# Designing an antibody Fv against a WYL domain-containing protein

Our target is a bacterial WYL domain-containing protein: MVHLKVRFNRRAAFRVYDELNTNITEDEDGNLYTEIEIPNDYNLYNYVFFFGDLVEVLEPEEIRIKIKKMINKIAQKYIT

We start from this Fv, with its heavy chain (HC) and light chain (LC) each numbered sequentially: VH: EVQLQESGPSLVKPSQTLSLTCSVTGDSVTSQRWSWIRKFPGNKLEYMGYISKKGDTLYHPSLKSRISITRDTSKNQYYLQLNSVTTEDTATYYCASLLFDVWGAGTTVTVSS VL: DIVLTQSPATLSVTPGDSVSLSCRASQSIDHFLHWYQQKSHESPRLLIKYVKFLMSGIPSRFSGSGSGTDFTLSINSVETEDFGMYFCQQSETKLVTFGGGTKLEIK

Computed backbone of the complex, before any changes:
Amino acid sequence: MVHLKVRFNRRAAFRVYDELNTNITEDEDGNLYTEIEIPNDYNLYNYVFFFGDLVEVLEPEEIRIKIKKMINKIAQKYIT
Amino acid sequence: EVQLQESGPSLVKPSQTLSLTCSVTGDSVTSQRWSWIRKFPGNKLEYMGYISKKGDTLYHPSLKSRISITRDTSKNQYYLQLNSVTTEDTATYYCASLLFDVWGAGTTVTVSS
Amino acid sequence: DIVLTQSPATLSVTPGDSVSLSCRASQSIDHFLHWYQQKSHESPRLLIKYVKFLMSGIPSRFSGSGSGTDFTLSINSVETEDFGMYFCQQSETKLVTFGGGTKLEIK
């Protein structure tokens, strides 16, 4: 299990509030901040890719690096 | 279970201020964003605005000069104030939750001399 | 702001018919489109979020499709409880907007 700090784009609100039972705070633009516990395995990637560009993992840095590496691998499949 | 109930006058004279209350049960008025929406004769819906978790507001541009959304945490209520009403403000007014999955029953307000 | 145009304005059908209701956006709203039902003397009810995801308790005869600017709500075999108003609503922008509605009525 890993503890994540995450930011969701305001456009994901219908899913975030419907699906997360966590303490959620908003910024002035309506972006949603919360913390989640998730297995540090492929479930983490499934979660991130479900939201696409509507989610950003803010902490911890090691997870941000792991996501970046996976995204780069995926992007290589579409360059040509 | 979240429930919303609108209350206020059913008749308001032109140029007066329309004041409505939404009573929130099953949740705190500070727990999420709360909205006001109105339905005109002819079944047109207009999103009027919201008050956020932190108390910030967003208003429809056409209403921005006349609208105020506020809340009272001790009464667990939030409010709509619409100044300088005309007959074109005749509508059914709804309060609604963040996800628009919970709505009040609506209150019909007629603006007439 | 984003204008949502619903068509037809009125759709008269017999129970058992299958129908499609259209919502067109003035600019792309990706998949940030939601559908509501409002029966006479009731408040609106959220049916479908994000184009195609049915809310809990909504019958499977309801479905949604589309992306970008063109969206469709489909009802397979209309039942008597389905008559009423249907609204689309976009959440692409901070200021959400609703479509003008389609009235589904008995023929």
């Amino acid at each position: 299990m890993v503890h994540l700090k995450v930011r969701f784009n305001r456009r994901a609100a219908f899913r975030v509030y419907d699906e997360l039972n966590t303490n959620i705070t908003e910024d002035e633009d309506g972006n949603l901040y919360t913390e989640i516990e998730i297995p540090n395995d492929y479930n983490l990637y499934n979660y991130v890719f479900f939201f696409g560009d509507l989610v950003e993992v803010l902490e911890p840095e090691e997870i941000r690096i792991k996501i970046k590496k996976m995204i780069n691998k995926i992007a290589q499949k579409y360059i040509t | 279970e979240v429930q919303l109930q609108e209350s206020g006058p059913s008749l308001v004279k032109p140029s007066q201020t329309l004041s409505l209350t939404c009573s929130v049960t099953g949740d705190s008025v500070t727990s999420q964003r709360w909205s006001w929406i109105r339905k005109f004769p002819g079944n047109k819906l207009e999103y009027m605005g919201y008050i956020s978790k932190k108390g910030d507001t967003l208003y429809h541009p056409s209403l921005k000069s006349r609208i105020s959304i506020t809340r009272d945490t001790s009464k667990n209520q939030y409010y709509l104030q619409l100044n300088s009403v005309t007959t074109e403000d005749t509508a059914t007014y709804y309060c609604a939750s963040l996800l628009f999955d919970v709505w009040g029953a609506g209150t019909t307000v007629t603006v007439s001399s | 702001d984003i204008v949502l145009t619903q068509s037809p304005a009125t759709l008269s059908v017999t129970p058992g018919d299958s129908v499609s209701l259209s919502c067109r956006a003035s600019q792309s709203i990706d998949h940030f489109l939601h559908w509501y039902q409002q029966k006479s003397h009731e408040s609106p009810r959220l049916l479908i979020k994000y184009v195609k995801f049915l809310m809990s308790g909504i019958p499977s005869r309801f479905s949604g499709s589309g992306s970008g600017t063109d969206f469709t709500l489909s009802i397979n075999s209309v039942e008597t409880e389905d008559f009423g108003m249907y609204f689309c609503q976009q959440s692409e922008t901070k200021l959400v907007t609703f479509g003008g509605g389609t009235k589904l009525e008995i023929k």

Every structure and change in binding here is a computational prediction, unconfirmed by measurement.

## Round 1

Carrying HC Phe100His in CDR-H3 and LC Phe53Gly in CDR-L2, the binder is predicted to attach far more firmly. The starting Fv has no reliable placement on the target, but now HC His100 rests against the target's Tyr17, on a helix. LC Gly53 makes no lasting contact. Removing its ring may relieve crowding, though we cannot divide the credit. Both substitutions enter our template, the best design so far.

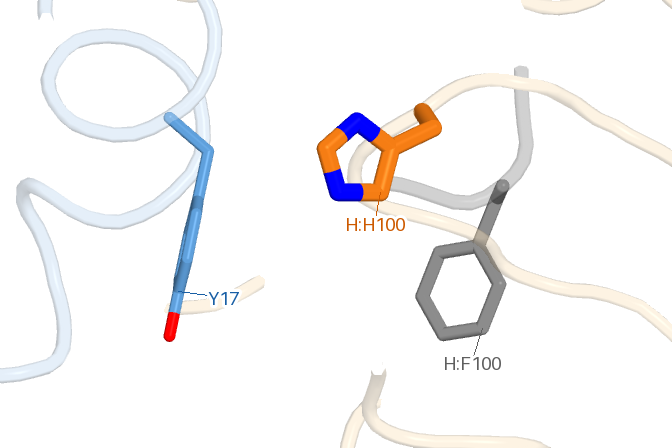
HC Phe100His beside target Tyr17, with the old side chain gray, the new one orange and the target blue. These views use one predicted model apiece and draw its polar contacts as dashes; the text goes by what most predictions agree on, which may be fewer bonds.

## Round 2

The LC Lys94Gly variant, altered in CDR-L3, is predicted to bind far worse. The lysine lies against the target's Arg10 and Asp29 and forms a salt bridge with that aspartate. Glycine offers neither reach nor charge, and it loosens the backbone, which may be why no convincing complex emerges. We keep the template.

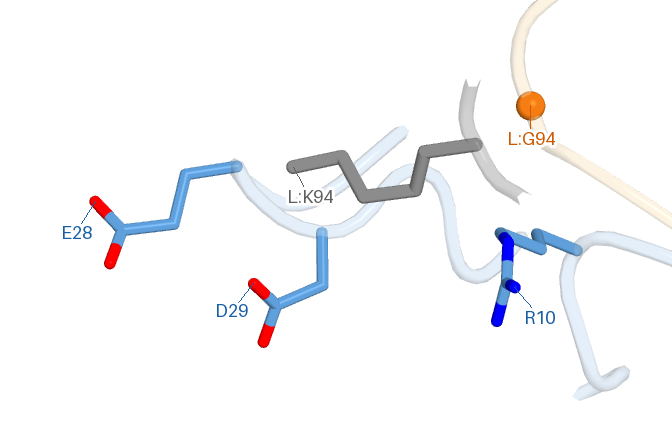
LC Lys94Gly with target Arg10, Glu28 and Asp29.

## Round 3

When HC Lys54Arg is introduced into the template's CDR-H2, predicted binding improves. The lysine only grazes the target's Glu26, whereas arginine settles against Asp27 and Glu28. Both side chains are positive, so the benefit probably comes from arginine's longer reach and broad guanidinium group along this acidic stretch. We carry it forward.

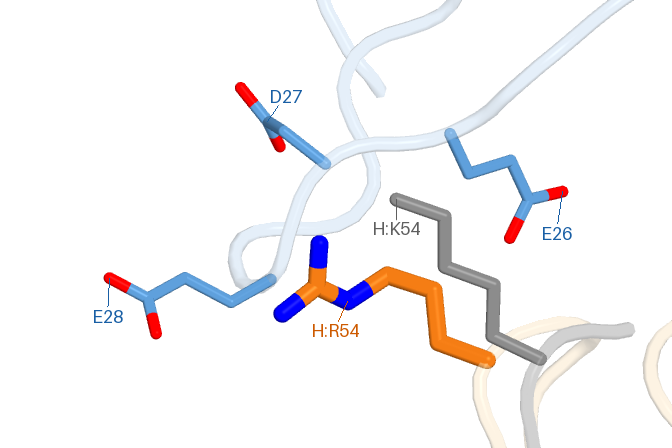
HC Lys54Arg with target Glu26, Asp27 and Glu28.

## Round 4

As a result of HC Asp56Arg in CDR-H2 and LC His34Val in CDR-L1, much predicted affinity is lost. In the template, HC Asp56 brushes the target's Glu28, and LC His34 packs against its Phe14. The variant cannot be placed reliably. Another arginine near an acidic patch sounds attractive, but valine may leave Phe14 less well covered. Either substitution could be responsible, and we keep neither.

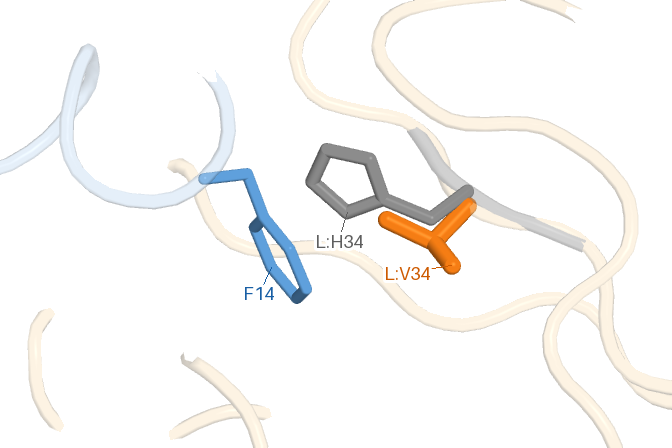
LC His34Val with target Phe14, overlaid on the template's pose.

## Round 5

In the LC Glu92Gln variant, the modelled bond with the target is far weaker than in the template. This CDR-L3 glutamate packs and forms a salt bridge with the target's Arg11, while its backbone hydrogen-bonds to Arg10 and Arg11. Glutamine retains only the backbone bond to Arg10. LC Ser91 gains a similar bond, but other contacts go, including HC Lys53's hydrogen bond to target Tyr17. Since glutamine is nearly the same size, we infer that the charge matters. Glutamate stays.

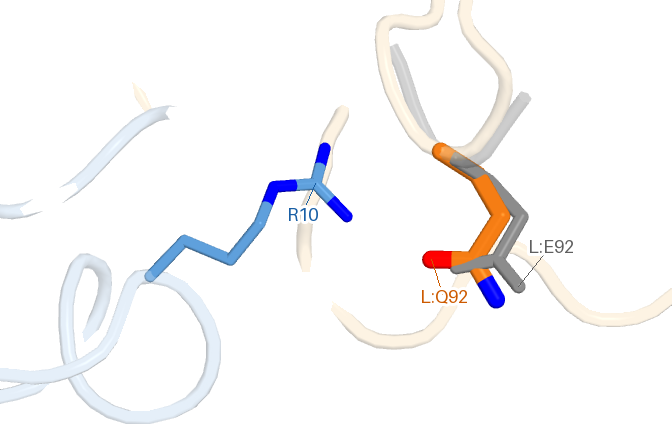
LC Glu92Gln with target Arg10.

## Round 6

Carrying HC Arg54Tyr and, in CDR-L2, LC Tyr50His, the binder is expected to attach far less firmly. Consider what LC Tyr50 does: it hydrogen-bonds to the target backbone at Arg11, Ala12, Phe14 and Arg15, and packs against the last three. In the variant, the Fv sits differently, with the histidine against target Ala13 and Tyr17. HC Tyr54 finds nothing to replace arginine's contacts with target Asp27 and Glu28. The template stands.

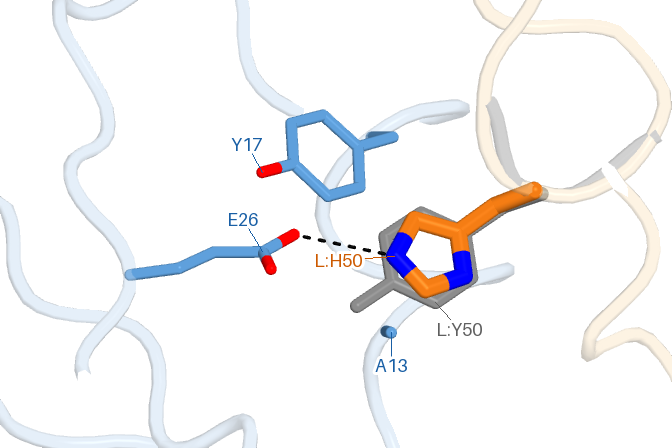
LC Tyr50His with target Ala13, Tyr17 and Glu26, in the variant's pose.

## Round 7

The variant with LC Tyr50Trp and LC Glu92Tyr is computed to bind far worse. We have no trustworthy structure to inspect, so we reason from what is removed. Tryptophan is bulkier and lacks the hydroxyl that reaches the target's helical backbone, while tyrosine cannot make the salt bridge to target Arg11. We discard both.

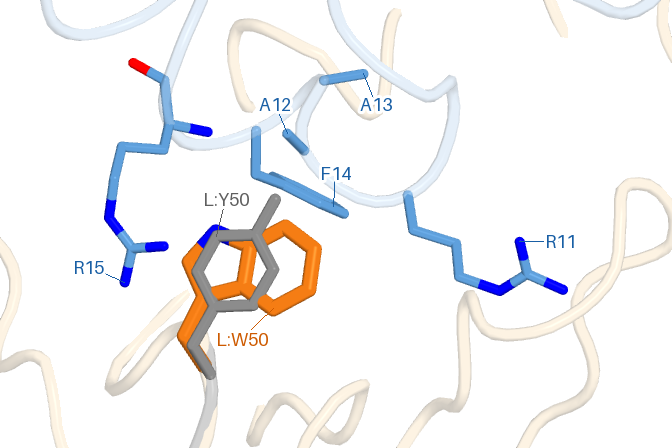
LC Tyr50Trp with target Arg11 through Arg15, overlaid on the template's pose.

## Round 8

When HC His100Tyr and LC Lys94Ile are introduced into the template, predicted binding is weakened. HC Tyr100 only skims the target's Tyr17, where histidine packs. LC Ile94 still leans on target Arg10 but loses Asp29 and the salt bridge. Isoleucine seems to stand in for lysine's hydrocarbon stem while missing its charged tip. Neither is kept.

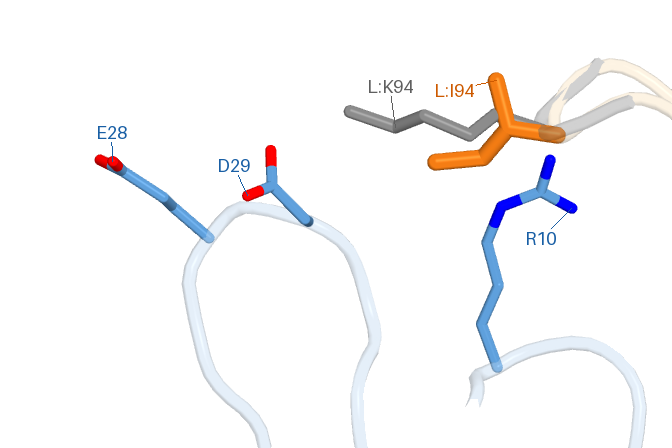
LC Lys94Ile with target Arg10, Glu28 and Asp29.

## Round 9

As a result of HC Leu98Tyr in CDR-H3 and LC Lys94Tyr, computed affinity falls steeply. The leucine makes only glancing contact with the target's Phe14, but that need not mean there is room for a ring. The other substitution again removes the charge that pairs with target Asp29. With no dependable placement for the variant, these explanations remain guesses, and the template is unchanged.

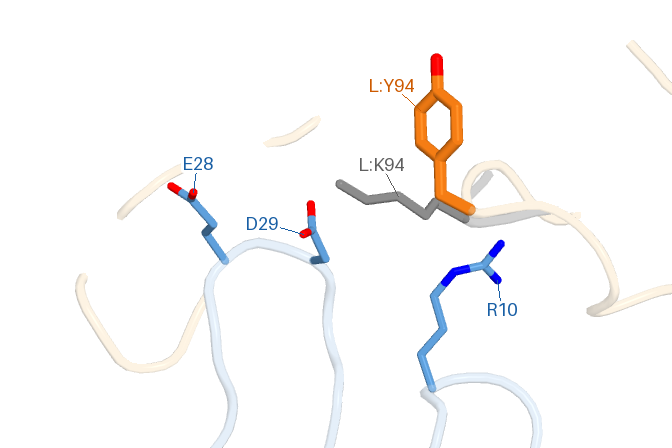
LC Lys94Tyr with target Arg10, Glu28 and Asp29, overlaid on the template's pose.

## Round 10

In the HC Leu99His variant, altered in CDR-H3, the predicted bond with the target is far stronger than in the template. Both residues touch target Ala13, Phe14 and Tyr17, so those contacts alone do not explain it. But look next door: HC Leu98 now packs against Phe14, and the framework residue LC Lys49 against target Phe14 and Arg15. Perhaps a flat ring lets both chains seat more closely on the helix. This becomes the template.

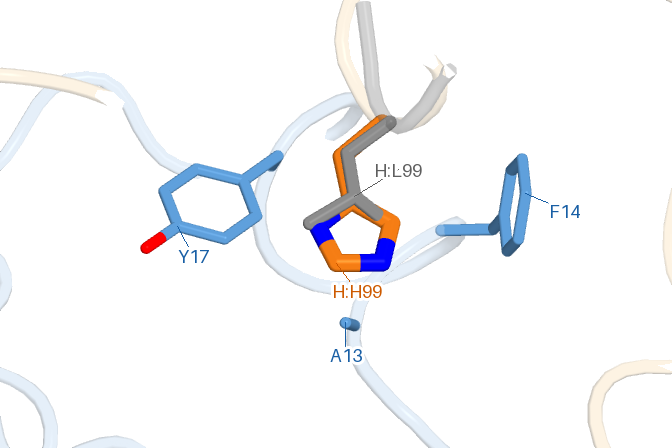
HC Leu99His with target Ala13, Phe14 and Tyr17.

## Round 11

Carrying HC Lys53Arg in CDR-H2 and HC His99Asn, the binder is predicted to hold on far less firmly. The lysine hydrogen-bonds to the target's Tyr17 and Ile24 backbone and packs against Tyr17 and Glu26; arginine keeps only the Glu26 contact. The smaller HC Asn99 loses target Phe14, as does HC Leu98, and the salt bridge from HC Arg33 to Glu26 disappears. The disturbance spreads beyond the two substitutions, and we take neither.

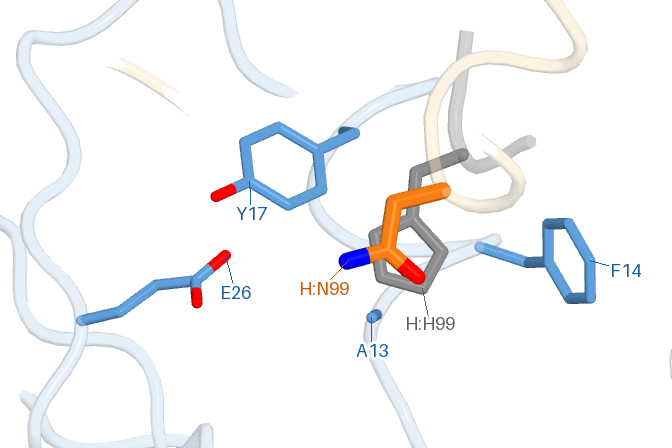
HC His99Asn with target Ala13, Phe14, Tyr17 and Glu26.

## Round 12

The variant with HC His99Tyr and, in CDR-L3, LC Val96Phe is predicted to bind better. Tyrosine preserves the packing against target Ala13, Phe14 and Tyr17. LC Phe96 reaches Phe14, where valine has no stable contact, although LC Leu46 lets go of that ring. A more aromatic enclosure for Phe14 is a plausible reason, but we cannot credit either substitution alone. Both join the template.

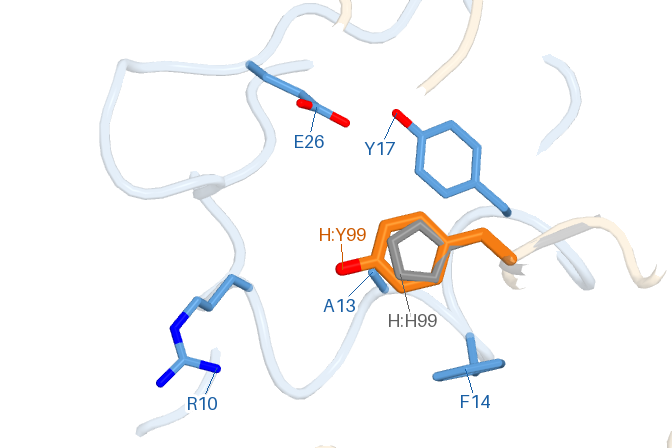
HC His99Tyr with target Arg10, Ala13, Phe14, Tyr17 and Glu26.

## Round 13

When HC Lys53Arg and LC Tyr50Phe are introduced, modelled binding is greatly weakened. This time the arginine keeps the hydrogen bonds to target Tyr17 and Ile24, though it no longer packs against Tyr17. LC Phe50 preserves the ring's packing but loses the hydrogen bonds to the target backbone, where LC Lys49 picks up a bond at Phe14. The missing hydroxyl is the natural suspect, although arginine may contribute. We keep the template.

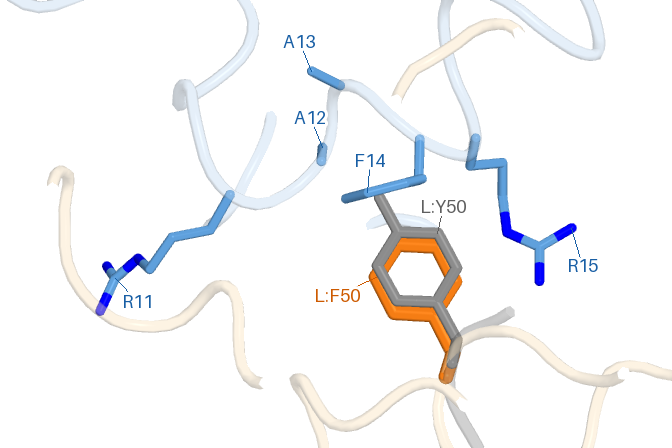
LC Tyr50Phe with target Arg11 through Arg15.

## Round 14

As a result of HC Arg33Tyr in CDR-H1 and LC Glu92His, a great deal of predicted affinity is lost. Tyrosine still touches the target's Glu26, and histidine retains the backbone bonds to target Arg10 and Arg11, yet both salt bridges are gone. HC Lys53 also releases target Tyr17. Staying close apparently does not replace complementary charge, and we drop both substitutions.

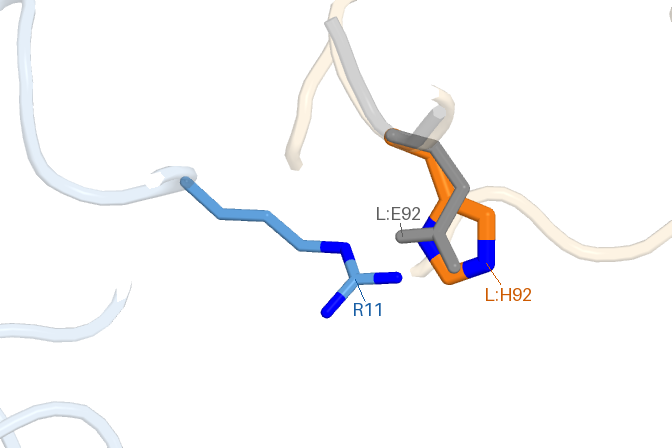
LC Glu92His with target Arg11.

## Round 15

In the HC Tyr99Val variant, the computed bond is weaker than in the template. Valine still touches target Ala13, Phe14 and Tyr17. Elsewhere, LC Leu46 regains Phe14, while LC Lys49 stops packing against target Asp18. A small branched side chain probably fills this space less well than a ring, which fits our comparison of leucine with histidine. Tyrosine stays.

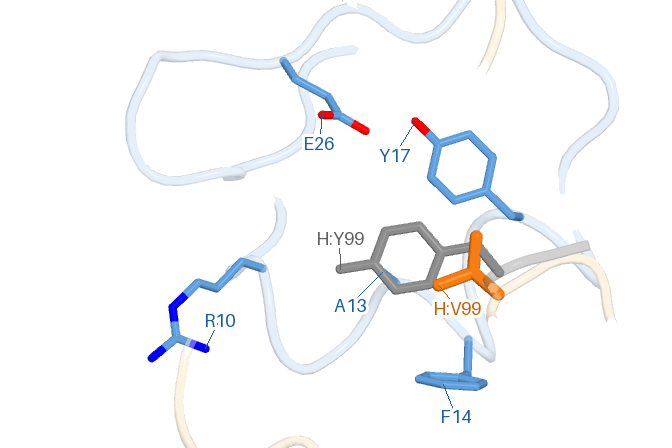
HC Tyr99Val with target Arg10, Ala13, Phe14, Tyr17 and Glu26.

## Round 16

Carrying LC Tyr50Ser and LC Phe96Ser, the binder is expected to attach less firmly. LC Ser50 touches only the target's Arg15 and makes none of tyrosine's hydrogen bonds, presumably because its hydroxyl falls short. LC Ser96 loses target Phe14. New contacts from LC Leu46 to Phe14 and LC Met55 to target Asp18 may cushion the loss, but the template keeps both rings.

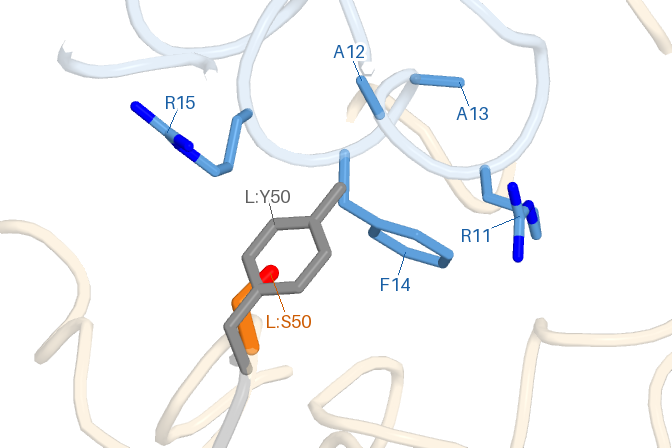
LC Tyr50Ser with target Arg11 through Arg15.

## Round 17

The HC His100Thr variant is predicted to bind about as well as the template. Threonine, like histidine, rests against the target's Tyr17, and HC Gln32 now joins it there. So a ring does not appear essential at this position. With no clear gain, we retain histidine.

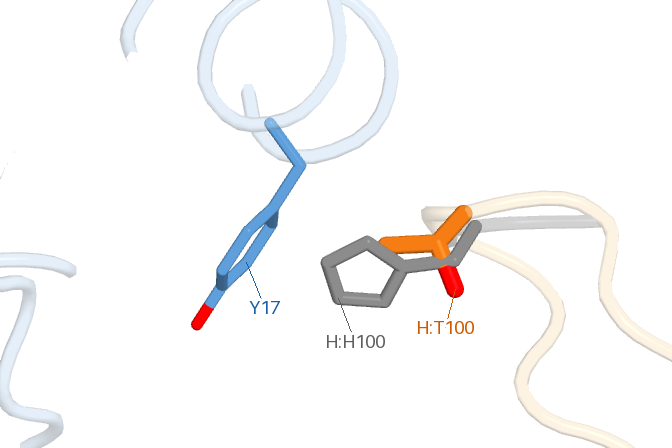
HC His100Thr with target Tyr17.

## What this target wants

The best design is the template from round 12: VH: EVQLQESGPSLVKPSQTLSLTCSVTGDSVTSQRWSWIRKFPGNKLEYMGYISKRGDTLYHPSLKSRISITRDTSKNQYYLQLNSVTTEDTATYYCASLYHDVWGAGTTVTVSS VL: DIVLTQSPATLSVTPGDSVSLSCRASQSIDHFLHWYQQKSHESPRLLIKYVKGLMSGIPSRFSGSGSGTDFTLSINSVETEDFGMYFCQQSETKLFTFGGGTKLEIK

It carries HC Lys54Arg, HC Leu99Tyr, HC Phe100His, LC Phe53Gly and LC Val96Phe. Its interface is modelled with confidence, and it is predicted to bind far better than the starting Fv.

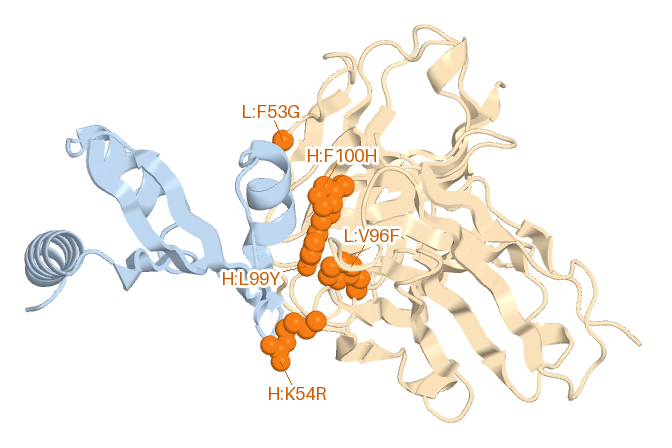
The whole final complex, with the target pale blue, the binder pale orange and the substituted side chains as orange spheres.

So what do the predictions favor? First, a close fit around the target's Phe14 and Tyr17. That suggests a ring at HC position 99, with HC Tyr99 and LC Phe96 the best pairing tried, while HC Leu98 and LC His34 help enclose Phe14. At HC position 100, a modest polar residue, histidine or threonine, serves against Tyr17.

Second, they favor side chains long enough to deliver hydrogen bonds: LC Tyr50 to the target's helical backbone, and HC Lys53 to target Tyr17 and the Ile24 backbone. Neither is changed on its own, so their individual importance is an inference.

Third, they favor matched charges. LC Glu92 pairs with target Arg11, LC Lys94 with target Asp29, HC Arg33 with target Glu26 and LC Lys49 with target Asp18, while HC Arg54 lies along target Asp27 and Glu28. The predictions argue against trading salt bridges for neutral side chains, shrinking the rings around Phe14, or giving up the hydroxyl of LC Tyr50, however conservative the replacement looks.